Changing an antibody Fv against an LTD domain-containing protein

The target, an LTD domain-containing protein from a Deltaproteobacteria bacterium (possibly a single domain of it): MAVLAGCERAPLPLECEQIPSGAIAVTEVRGPQSGADTWGQWIEIANTTQESLGLAGLVLEIYKLDGSGRHQMVVRDHDARLDPGEYYVLGRFPPDSPPPHVDWGFEDDFSGDIYTDAVLEVRSCQQLLDRVVWRNLPSEGSLSYDGRLQPDAALNDDDANWCNDRTPSESDGGTQAGLPGTPKEANHPCE

The starting Fv, with heavy (HC) and light (LC) variable domains: VH: EVQLVESGGGLVQPGGSLRLSCAASGFSILKYYMHWVRQAPGQGLEWVAYILAVGGSTSYADSVKGRFTISADTSKNTAYLQMNSLRAEDTAVYYCARLTYIRLRGRATNVMEYWGQGTLVTVSS VL: DIQMTQSPSSLSASVGDRVTITCRASQSIYDFLAWYQQKPGKAPKLLIYSADNLESGVPSRFSGSRSGTDFTLTISSLQPEDFATYYCQQNLWFSPEGTFGQGTKVEIK

Here is the predicted structure of the unmutated complex.
Amino acid sequence: MAVLAGCERAPLPLECEQIPSGAIAVTEVRGPQSGADTWGQWIEIANTTQESLGLAGLVLEIYKLDGSGRHQMVVRDHDARLDPGEYYVLGRFPPDSPPPHVDWGFEDDFSGDIYTDAVLEVRSCQQLLDRVVWRNLPSEGSLSYDGRLQPDAALNDDDANWCNDRTPSESDGGTQAGLPGTPKEANHPCE
Amino acid sequence: EVQLVESGGGLVQPGGSLRLSCAASGFSILKYYMHWVRQAPGQGLEWVAYILAVGGSTSYADSVKGRFTISADTSKNTAYLQMNSLRAEDTAVYYCARLTYIRLRGRATNVMEYWGQGTLVTVSS
Amino acid sequence: DIQMTQSPSSLSASVGDRVTITCRASQSIYDFLAWYQQKPGKAPKLLIYSADNLESGVPSRFSGSRSGTDFTLTISSLQPEDFATYYCQQNLWFSPEGTFGQGTKVEIK
């Protein structure tokens, strides 16, 4: 294990939970925004099972459609759990103090923009849990799995089950900017 | 606006077959779990089967597996229950129900929000 | 499999009474419990979802609560139109065995 000055980051967690393929599904992705934005970039996943899942050591790997630009975002919260029907949001924020709509900040692992055309793979203990592919990630709002459907790692492979969520934010006294998506909440139905 | 209308019930002999229909209006059945729930005379509710037309997912109660088949025709916006090898204990009012995905902050649930009025199946010699 | 034990099986009450119906799950189901009302000759009607959330159009005299695996439906002031049978249902995700309780018949004196 080599440590270089000025390049150190936390090692991968030594433990991970064995999670069956399909037990976690990607449900929403919010990429770079074209205007003022306080919501940031983030990825939402859901527990599709009847069991509580431990998320420590969960890995999200993003790469461009040609296979280049690979980055891993790791959940390093030892206490992270996701109960049945719950959602978990990983955002481009510091891990120590993410905003309320984000559960884990991945900025130390990946500080670049979420690609507008990408593959995202979710793994635990090297087991692939879900794989999604998107093109033309919206620059206003989020790419959202149809809120009529329960989260499902097979159904979220079909582009027809996704849409762009451009729902305006509710009034909040002027502290937020940009279209929020539905982080940690049910997605809106795709019309 | 959402409505479900069951049809196809009737009197049938043991060992016979019957096909129930659930015609939906006010929404497309494509992306909703459609359920059948039955209620024997004087008895409680018993879940029977579901289908999700997108993706083709189906499931059945143990009491009907191998005898009943659920299907959907999205062009007619109708779900079907094919009931074969009928038994006296299958006598019931059969309800069609639409599952609605509802979420409070942080967690989601499924509920049978919309129900049809039911169709009676009587299995008797 | 998850079993739902509902009690009482029946009760009689007067208009204006507070009525309480209990449903117990054989294991943890988190908040995945719904309550339904069924009047004679009619389909069930959703009252409460996720243990304690009222469906749109349901009168505020209905409420739900959870303590562990014990769930309670309360009618704070019984009305004549509340004569019905009430069912709980556990509805965990991806379970073909969305299990109903046995039902509680509420009769108005």
């Amino acid at each position: 294990m080599a440590v270089l000055a000025g390049c150190e980051r936390a090692p991968l967690p030594l433990e991970c939970e064995q999670i069956p393929s399909g037990a976690i599904a990607v449900t929403e992705v919010r990429g770079p925004q074209s205007g003022a934005d306080t919501w940031g970039q983030w990825i939402e996943i859901a527990n599709t099972t009847q069991e509580s899942l431990g998320l420590a050591g969960l890995v999200l790997e993003i790469y461009k459609l040609d296979g280049s630009g690979r980055h891993q975002m790791v959940v390093r919260d030892h206490d992270a759990r996701l109960d049945p029907g719950e959602y978990y949001v990983l955002g481009r924020f510091p891990p120590d103090s993410p905003p309320p709509h984000v559960d884990w900040g991945f900025e130390d692992d990946f500080s670049g923009d979420i690609y507008t055309d990408a593959v995202l793979e979710v793994r635990s203990c090297q087991q692939l849990l879900d794989r999604v592919v998107w093109r033309n990630l919206p620059s206003e709002g989020s790419l959202s799995y149809d809120g009529r459907l329960q989260p499902d790692a097979a159904l979220n492979d079909d582009d027809a089950n996704w849409c762009n969520d451009r729902t305006p934010s509710e009034s909040d006294g002027g502290t937020q900017a940009g279209l929020p998506g539905t982080p940690k909440e049910a997605n809106h139905p795709c019309e | 606006e959402v409505q479900l209308v069951e049809s196809g019930g009737g009197l049938v002999q043991p060992g016979g077959s019957l096909r129930l229909s659930c015609a939906a209006s006010g929404f497309s059945i494509l992306k909703y779990y459609m359920h059948w729930v039955r209620q024997a005379p004087g008895q409680g509710l018993e879940w029977v089967a579901y289908i999700l037309a997108v993706g083709g997912s189906t499931s059945y109660a143990d009491s009907v597996k191998g005898r009943f088949t659920i299907s959907a025709d999205t062009s007619k916006n109708t779900a079907y229950l094919q009931m074969n090898s009928l038994r006296a204990e299958d006598t019931a009012v059969y309800y069609c129900a639409r599952l609605t995905y509802i979420r409070l902050r942080g967690r989601a649930t499924n509920v049978m929000e919309y129900w049809g009025q039911g169709t009676l199946v009587t299995v008797s010699s | 499999d998850i079993q739902m034990t509902q009690s009482p099986s029946s009760l009689s009450a007067s208009v204006g009474d507070r009525v309480t119906i209990t449903c117990r799950a054989s294991q943890s189901i988190y908040d995945f419990l719904a309550w339904y009302q069924q009047k004679p000759g009619k389909a069930p009607k959703l009252l409460i979802y996720s243990a304690d959330n009222l469906e749109s159009g349901v009168p505020s005299r209905f409420s739900g609560s959870r303590s562990g695996t014990d769930f309670t439906l309360t009618i704070s002031s019984l009305q004549p139109e509340d004569f019905a049978t009430y069912y709980c249902q556990q509805n965990l995700w991806f379970s073909p065995e969305g299990t109903f309780g046995q039902g509680t018949k509420v009769e108005i004196k």

Numbering runs sequentially along each chain rather than by an antibody scheme. Binder residues are marked HC or LC, and unmarked residues belong to the target. All structures and effects on binding were computed, not measured.

The site consisted mostly of target loops, around T48 to Q50, D83 to Y87, D146 to P151, A160 to N161 and K184 to A186. Each mutant was built on, and compared with, the best design so far, called the reference.

The first mutant changed Y to I at HC position 101 and F to Q at LC position 94. It came out ahead in the prediction and became the reference. In CDR-H3, the tyrosine had hydrogen bonded to Y87 and touched G147, Q150, P151 and A186, whereas the smaller isoleucine lay against L149 and Q150. In CDR-L3, glutamine kept the phenylalanine's contact with T48 and T49, perhaps suiting these polar residues better. HC N110 lost its hydrogen bond to Q150. The contacts did not readily explain the gain, and neither change could be credited alone.

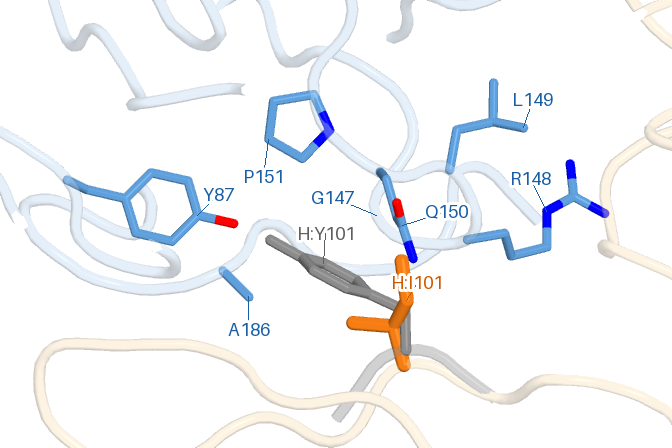
Y to I at HC position 101 near target Y87, L149 and Q150, with the old side chain gray, the new one orange and target residues blue. Each close-up shows one of several predicted models, with close polar atoms joined by dashes; only those that persist from model to model count as bonds in the text.

Next, N was changed to K at HC position 110. Predicted binding was stronger, and the lysine was carried forward. Asparagine now only grazed Q150, but lysine rested against it and formed a hydrogen bond, probably thanks to its longer reach. HC Y33 lost contact with Q150, while new hydrogen bonds joined LC W93 to Q150 and LC Q94 to Q50.

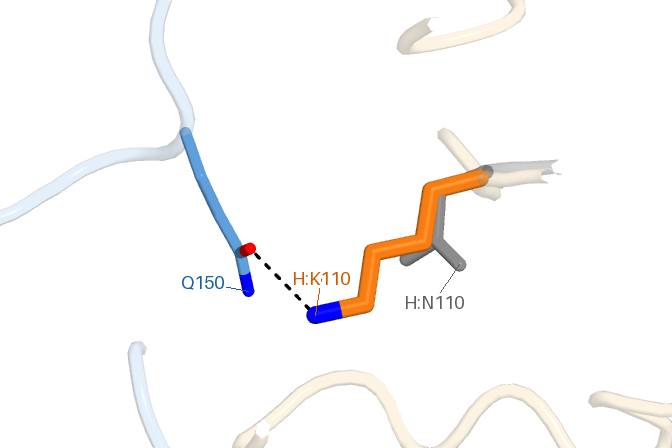
N to K at HC position 110, beside target Q150.

Changing R to Y at HC position 103 and W to T at LC position 93 was predicted to be strongly deleterious. The mutant could not be placed reliably on the target. The arginine had formed a salt bridge with E185 and a hydrogen bond to the A186 backbone. The tryptophan had bonded to N47, Q50 and Q150 and covered T48, P84, G85 and P151. Losing either the charge or the broad ring could have been responsible.

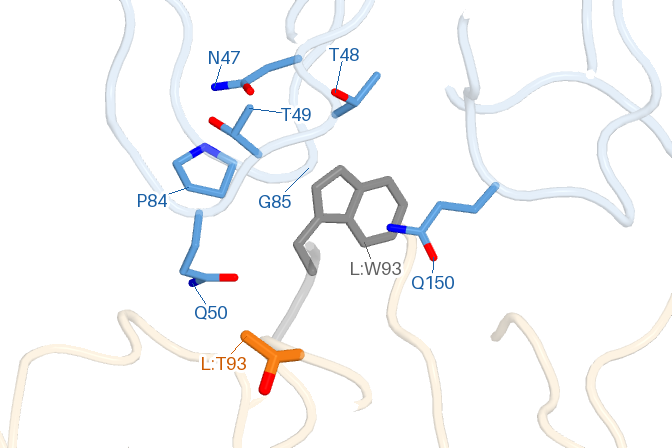
W to T at LC position 93, laid onto the earlier pose, near target N47, Q50, P84 and Q150.

With L to V at HC position 52 and A to Y at HC position 108, predicted affinity was much lower. The shorter valine scarcely reached L149, leucine's hydrophobic partner in CDR-H2. Tyrosine kept alanine's backbone hydrogen bond with G85 and added contacts with Y87, Q150 and P151, but LC W93 lost its bonds to N47 and Q50. The new ring may have crowded it.

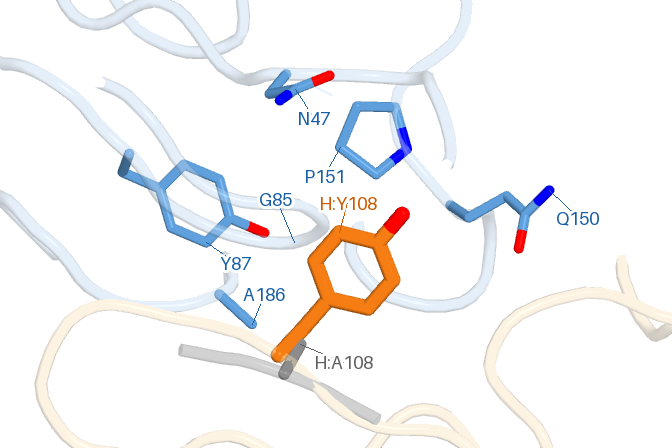
A to Y at HC position 108, among target G85, Y87, Q150 and P151.

A mutant with G to T at HC position 106 and R to Y at HC position 107 fell far behind in the prediction, and its binding position was uncertain. The glycine had only brushed G85 to Y87, K184 and E185, and the arginine had lain against E86. Removing a positive charge beside that acid may have hurt, although the threonine could also have been responsible.

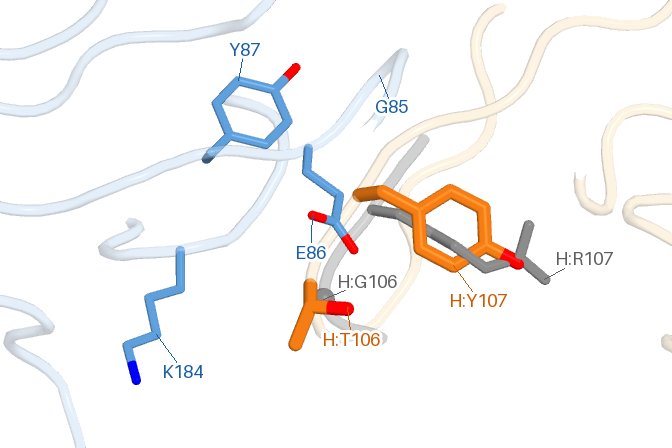
G to T at HC position 106 and R to Y at HC position 107, near target E86 and K184.

The single change of L to W at LC position 92 was markedly inferior by the score. Like leucine, tryptophan touched Q50, and it added a hydrogen bond through its backbone, but LC Q94 lost its bond to the Q50 backbone. The larger ring probably disturbed the fit of CDR-L3.

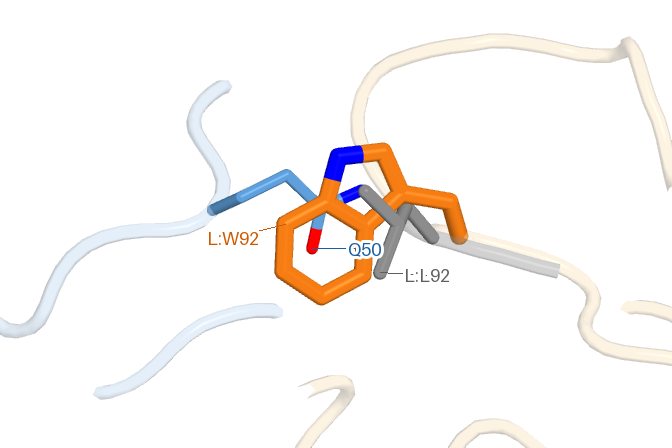
L to W at LC position 92, beside target Q50.

After a change of M to F at HC position 112, predicted binding was weaker. Neither residue made lasting contact with the target, yet hydrogen bonds were lost from HC K110 to Q150 and from the LC W93 and LC Q94 backbones to Q50. The rigid ring presumably acted indirectly, by shifting neighboring loops.

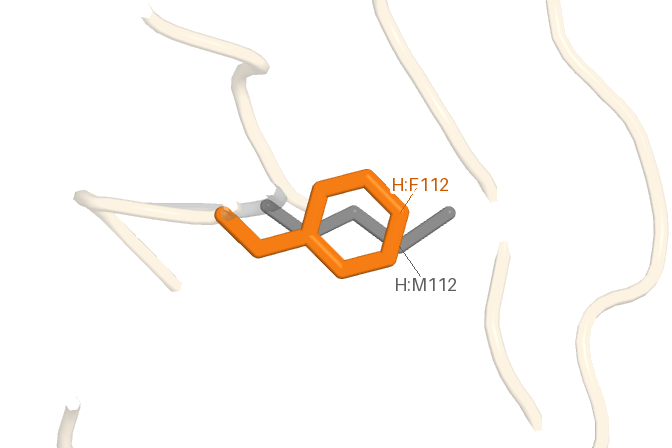
M to F at HC position 112, with no target residue close enough to be drawn.

The changes G to A at HC position 55 and G to Y at HC position 106 were together predicted to be beneficial, and this mutant became the reference. Alanine, like the glycine before it, hardly touched L155. Tyrosine turned glycine's glancing approach into firm contact with K184, while LC W93 lost contact with T48. An aromatic ring can lie well along a lysine side chain, a plausible source of the gain, though neither change was tested alone.

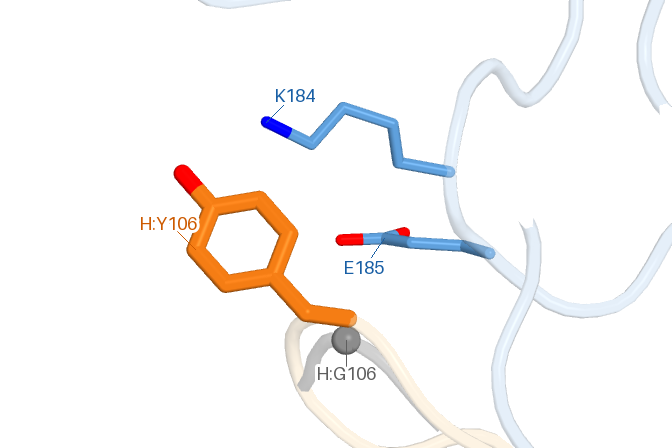
G to Y at HC position 106, beside target K184 and E185.

Combining K to Y at HC position 110 with Y to F at LC position 30 gave much lower predicted affinity. In CDR-L1, phenylalanine retained the contact with P84. The new HC tyrosine still touched Q150 but lacked lysine's hydrogen bond, and LC W93 lost its backbone bonds to Q50 and Q150. These losses suggested, without isolating it, a poor fit at HC position 110.

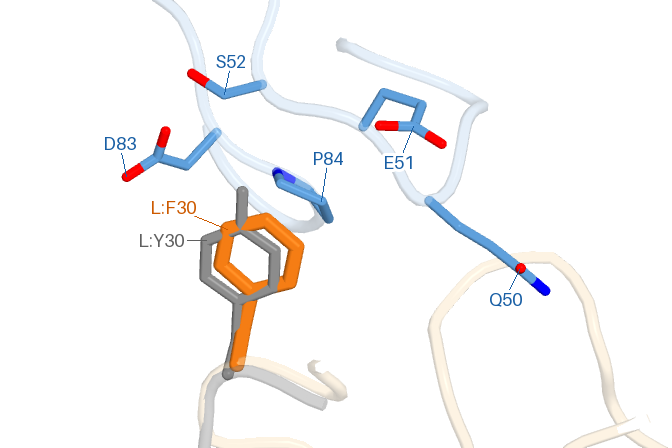
Y to F at LC position 30, near target D83 and P84.

When Y was changed to N at HC position 106 and F to Y at LC position 32, predicted binding was far weaker. Asparagine traded the ring's contact with K184 for backbone hydrogen bonds with Y87 and K184. The LC tyrosine stayed against P84 and added a bond to its backbone. These gains evidently did not offset the losses, which included the bonds from LC Q94 to Q50.

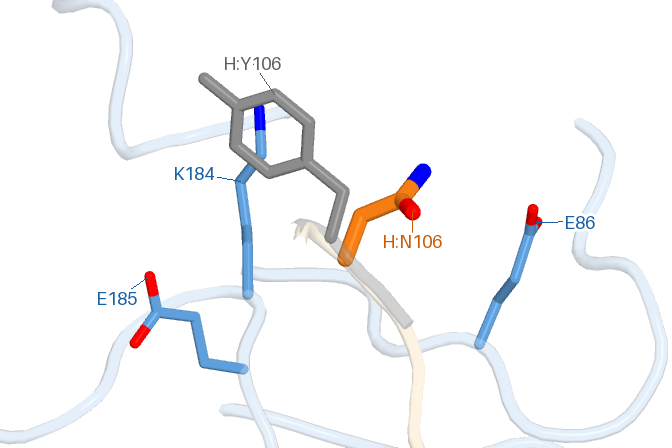
Y to N at HC position 106, near target E86, K184 and E185.

The pairing of K to S at HC position 31 and Q to Y at LC position 94 came out far behind in the prediction, with no dependable model of the complex. In CDR-H1, the lysine had formed a salt bridge with D146 and hydrogen bonds to N161 and the A160 backbone, despite the like charge of nearby R148. Serine was uncharged and probably too short to substitute. The glutamine bonded to Q50 was also gone, so the cause remained ambiguous.

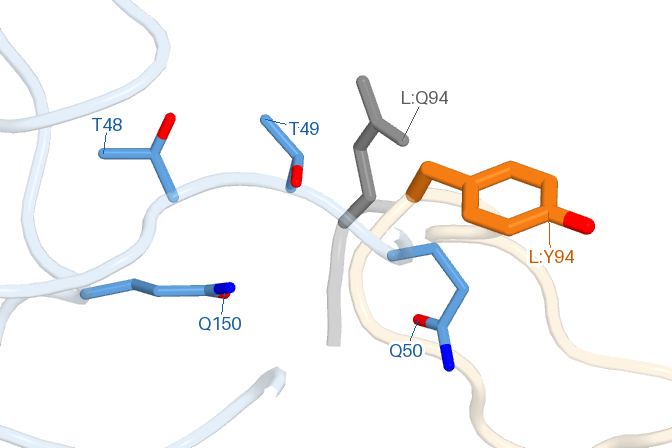
Q to Y at LC position 94, laid onto the earlier pose, near target T49 and Q50.

On its own, Q to P at LC position 94 was predicted to be deleterious. Proline kept the contact with T49 and gained a backbone bond to Q150, but gave up glutamine's bonds to Q50. LC W93 and HC K110 lost hydrogen bonds too. Proline lacks both a backbone NH and a polar side chain, which likely undermined this network.

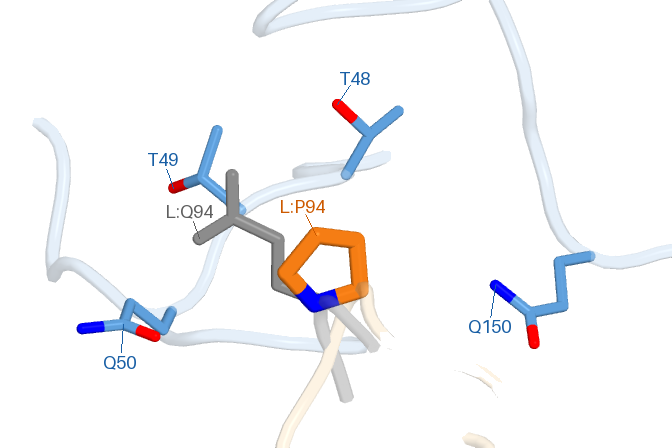
Q to P at LC position 94, near target T49, Q50 and Q150.

Another mutant carried Y to E at HC position 106 and F to Y at LC position 32. By the score it was greatly inferior. Glutamate touched K184 and bonded to it backbone to backbone, but formed no salt bridge. The LC tyrosine again bonded to P84, and LC W93 and LC Q94 lost backbone bonds to Q50. Because the asparagine mutant shared this LC change, neither result could be pinned on HC position 106.

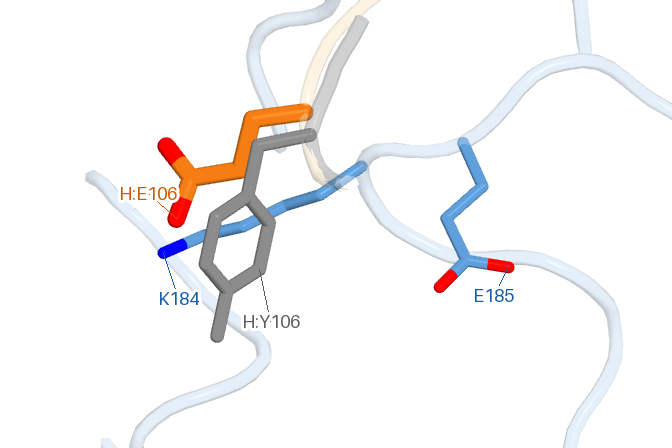
Y to E at HC position 106, beside target K184 and E185.

Changing A to P at HC position 108 made predicted binding much weaker. Proline touched Y87, as alanine had, and also A186, but the backbone hydrogen bond with G85 disappeared. Proline's inability to donate that bond was a likely cause, and a new salt bridge from HC R107 to E86 did not compensate.

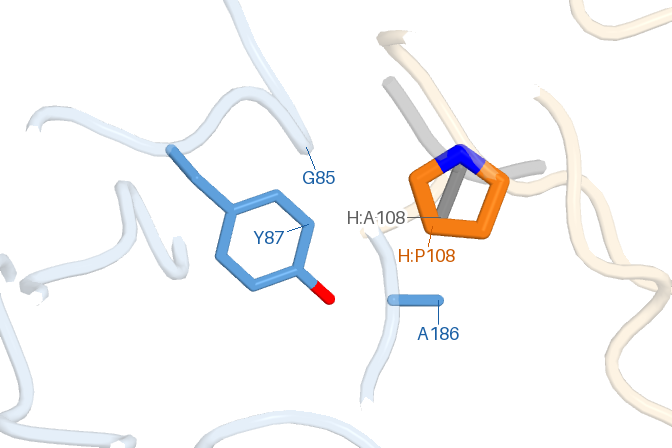
A to P at HC position 108, near target G85, Y87 and A186.

Predicted affinity was lower for K to V at HC position 31 combined with I to Y at HC position 101. Valine retained contact with R148 and L149 but lost lysine's bonds to D146, A160 and N161. The restored tyrosine reached R148 and L149 and hydrogen bonded to Q150, which isoleucine had merely touched. The lost lysine bonds seemed the likelier cause, though the changes were not separated.

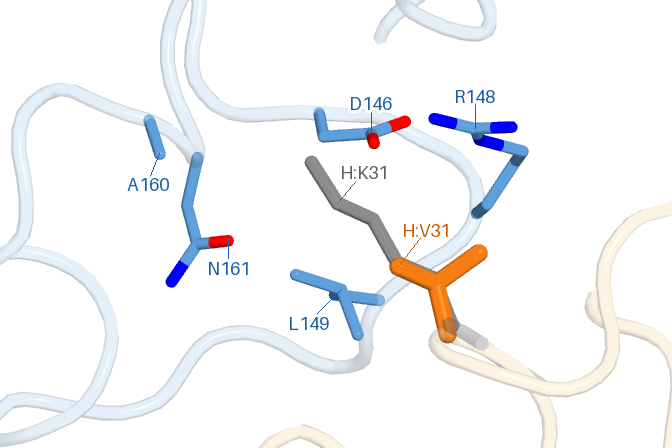
K to V at HC position 31, among target D146, R148, L149, A160 and N161.

A mutant with K to E at HC position 31 and W to Q at LC position 93 was predicted to be severely deleterious, and no convincing complex emerged. Glutamate would be expected to repel D146, lysine's former partner. Glutamine probably could not cover P84, G85, Q150 and P151 as tryptophan had.

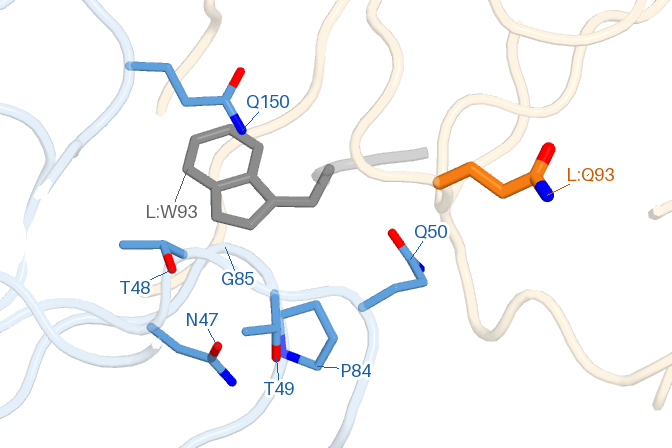
W to Q at LC position 93, laid onto the earlier pose, near target P84, G85 and Q150.

With L to E at HC position 104 and K to Y at HC position 110, the design came out far behind in the prediction and could not be positioned with confidence. The leucine had only skimmed E185, so glutamate may have brought like charges together. The lysine that bonded to Q150 was also removed.

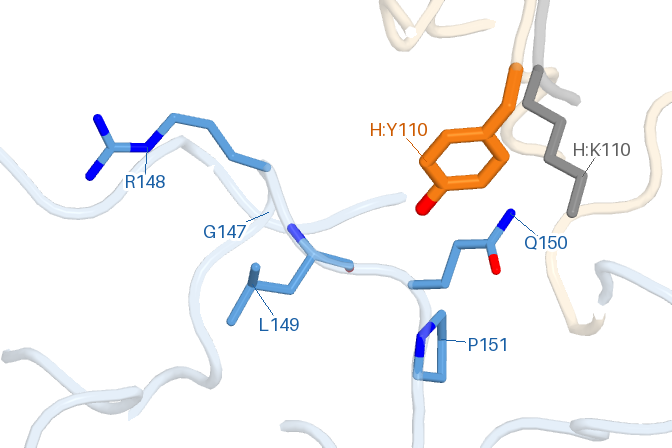
K to Y at HC position 110, near target L149, Q150 and P151.

The best design was therefore the reference carrying HC A55, HC I101, HC Y106, HC K110 and LC Q94. It was far superior to the start by the score, and its interface was predicted with confidence.

Its sequence: VH: EVQLVESGGGLVQPGGSLRLSCAASGFSILKYYMHWVRQAPGQGLEWVAYILAVAGSTSYADSVKGRFTISADTSKNTAYLQMNSLRAEDTAVYYCARLTIIRLRYRATKVMEYWGQGTLVTVSS VL: DIQMTQSPSSLSASVGDRVTITCRASQSIYDFLAWYQQKPGKAPKLLIYSADNLESGVPSRFSGSRSGTDFTLTISSLQPEDFATYYCQQNLWQSPEGTFGQGTKVEIK

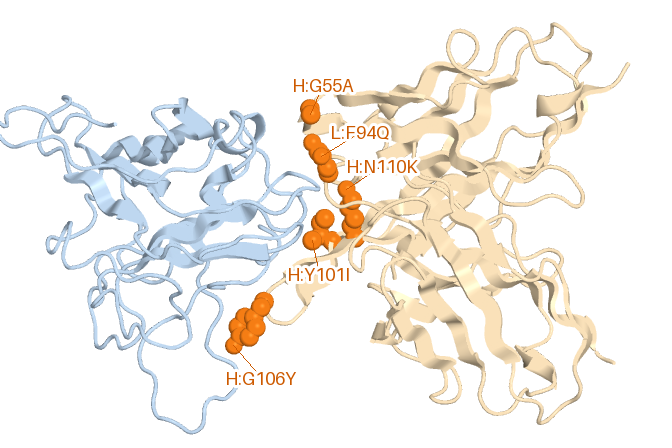
The final complex, with the target pale blue, the binder pale orange and side chains that differ from the start as orange spheres.

For this target, the predictions favored long, positively charged side chains at polar sites: HC K31 at D146 and N161, HC R103 at E185, and HC K110 at Q150. They favored a broad aromatic at LC position 93 over P84, G85 and P151, with LC L92 and the polar LC Q94 against Q50. At HC position 108, small alanine preserved the backbone bond to G85. The best design also set HC L52 against L149, HC I101 against Q150, HC Y106 against K184, and LC Y30 and LC F32 against P84. Support for many of these preferences came only from paired changes.

The clearest things to avoid, each tested alone, were proline at HC position 108 or LC position 94, tryptophan at LC position 92 and phenylalanine at HC position 112. Acidic residues facing D146 or E185 also appeared unfavorable. Added contacts tended not to help the prediction when they came at the expense of the hydrogen bonds to Q50, G85 and Q150.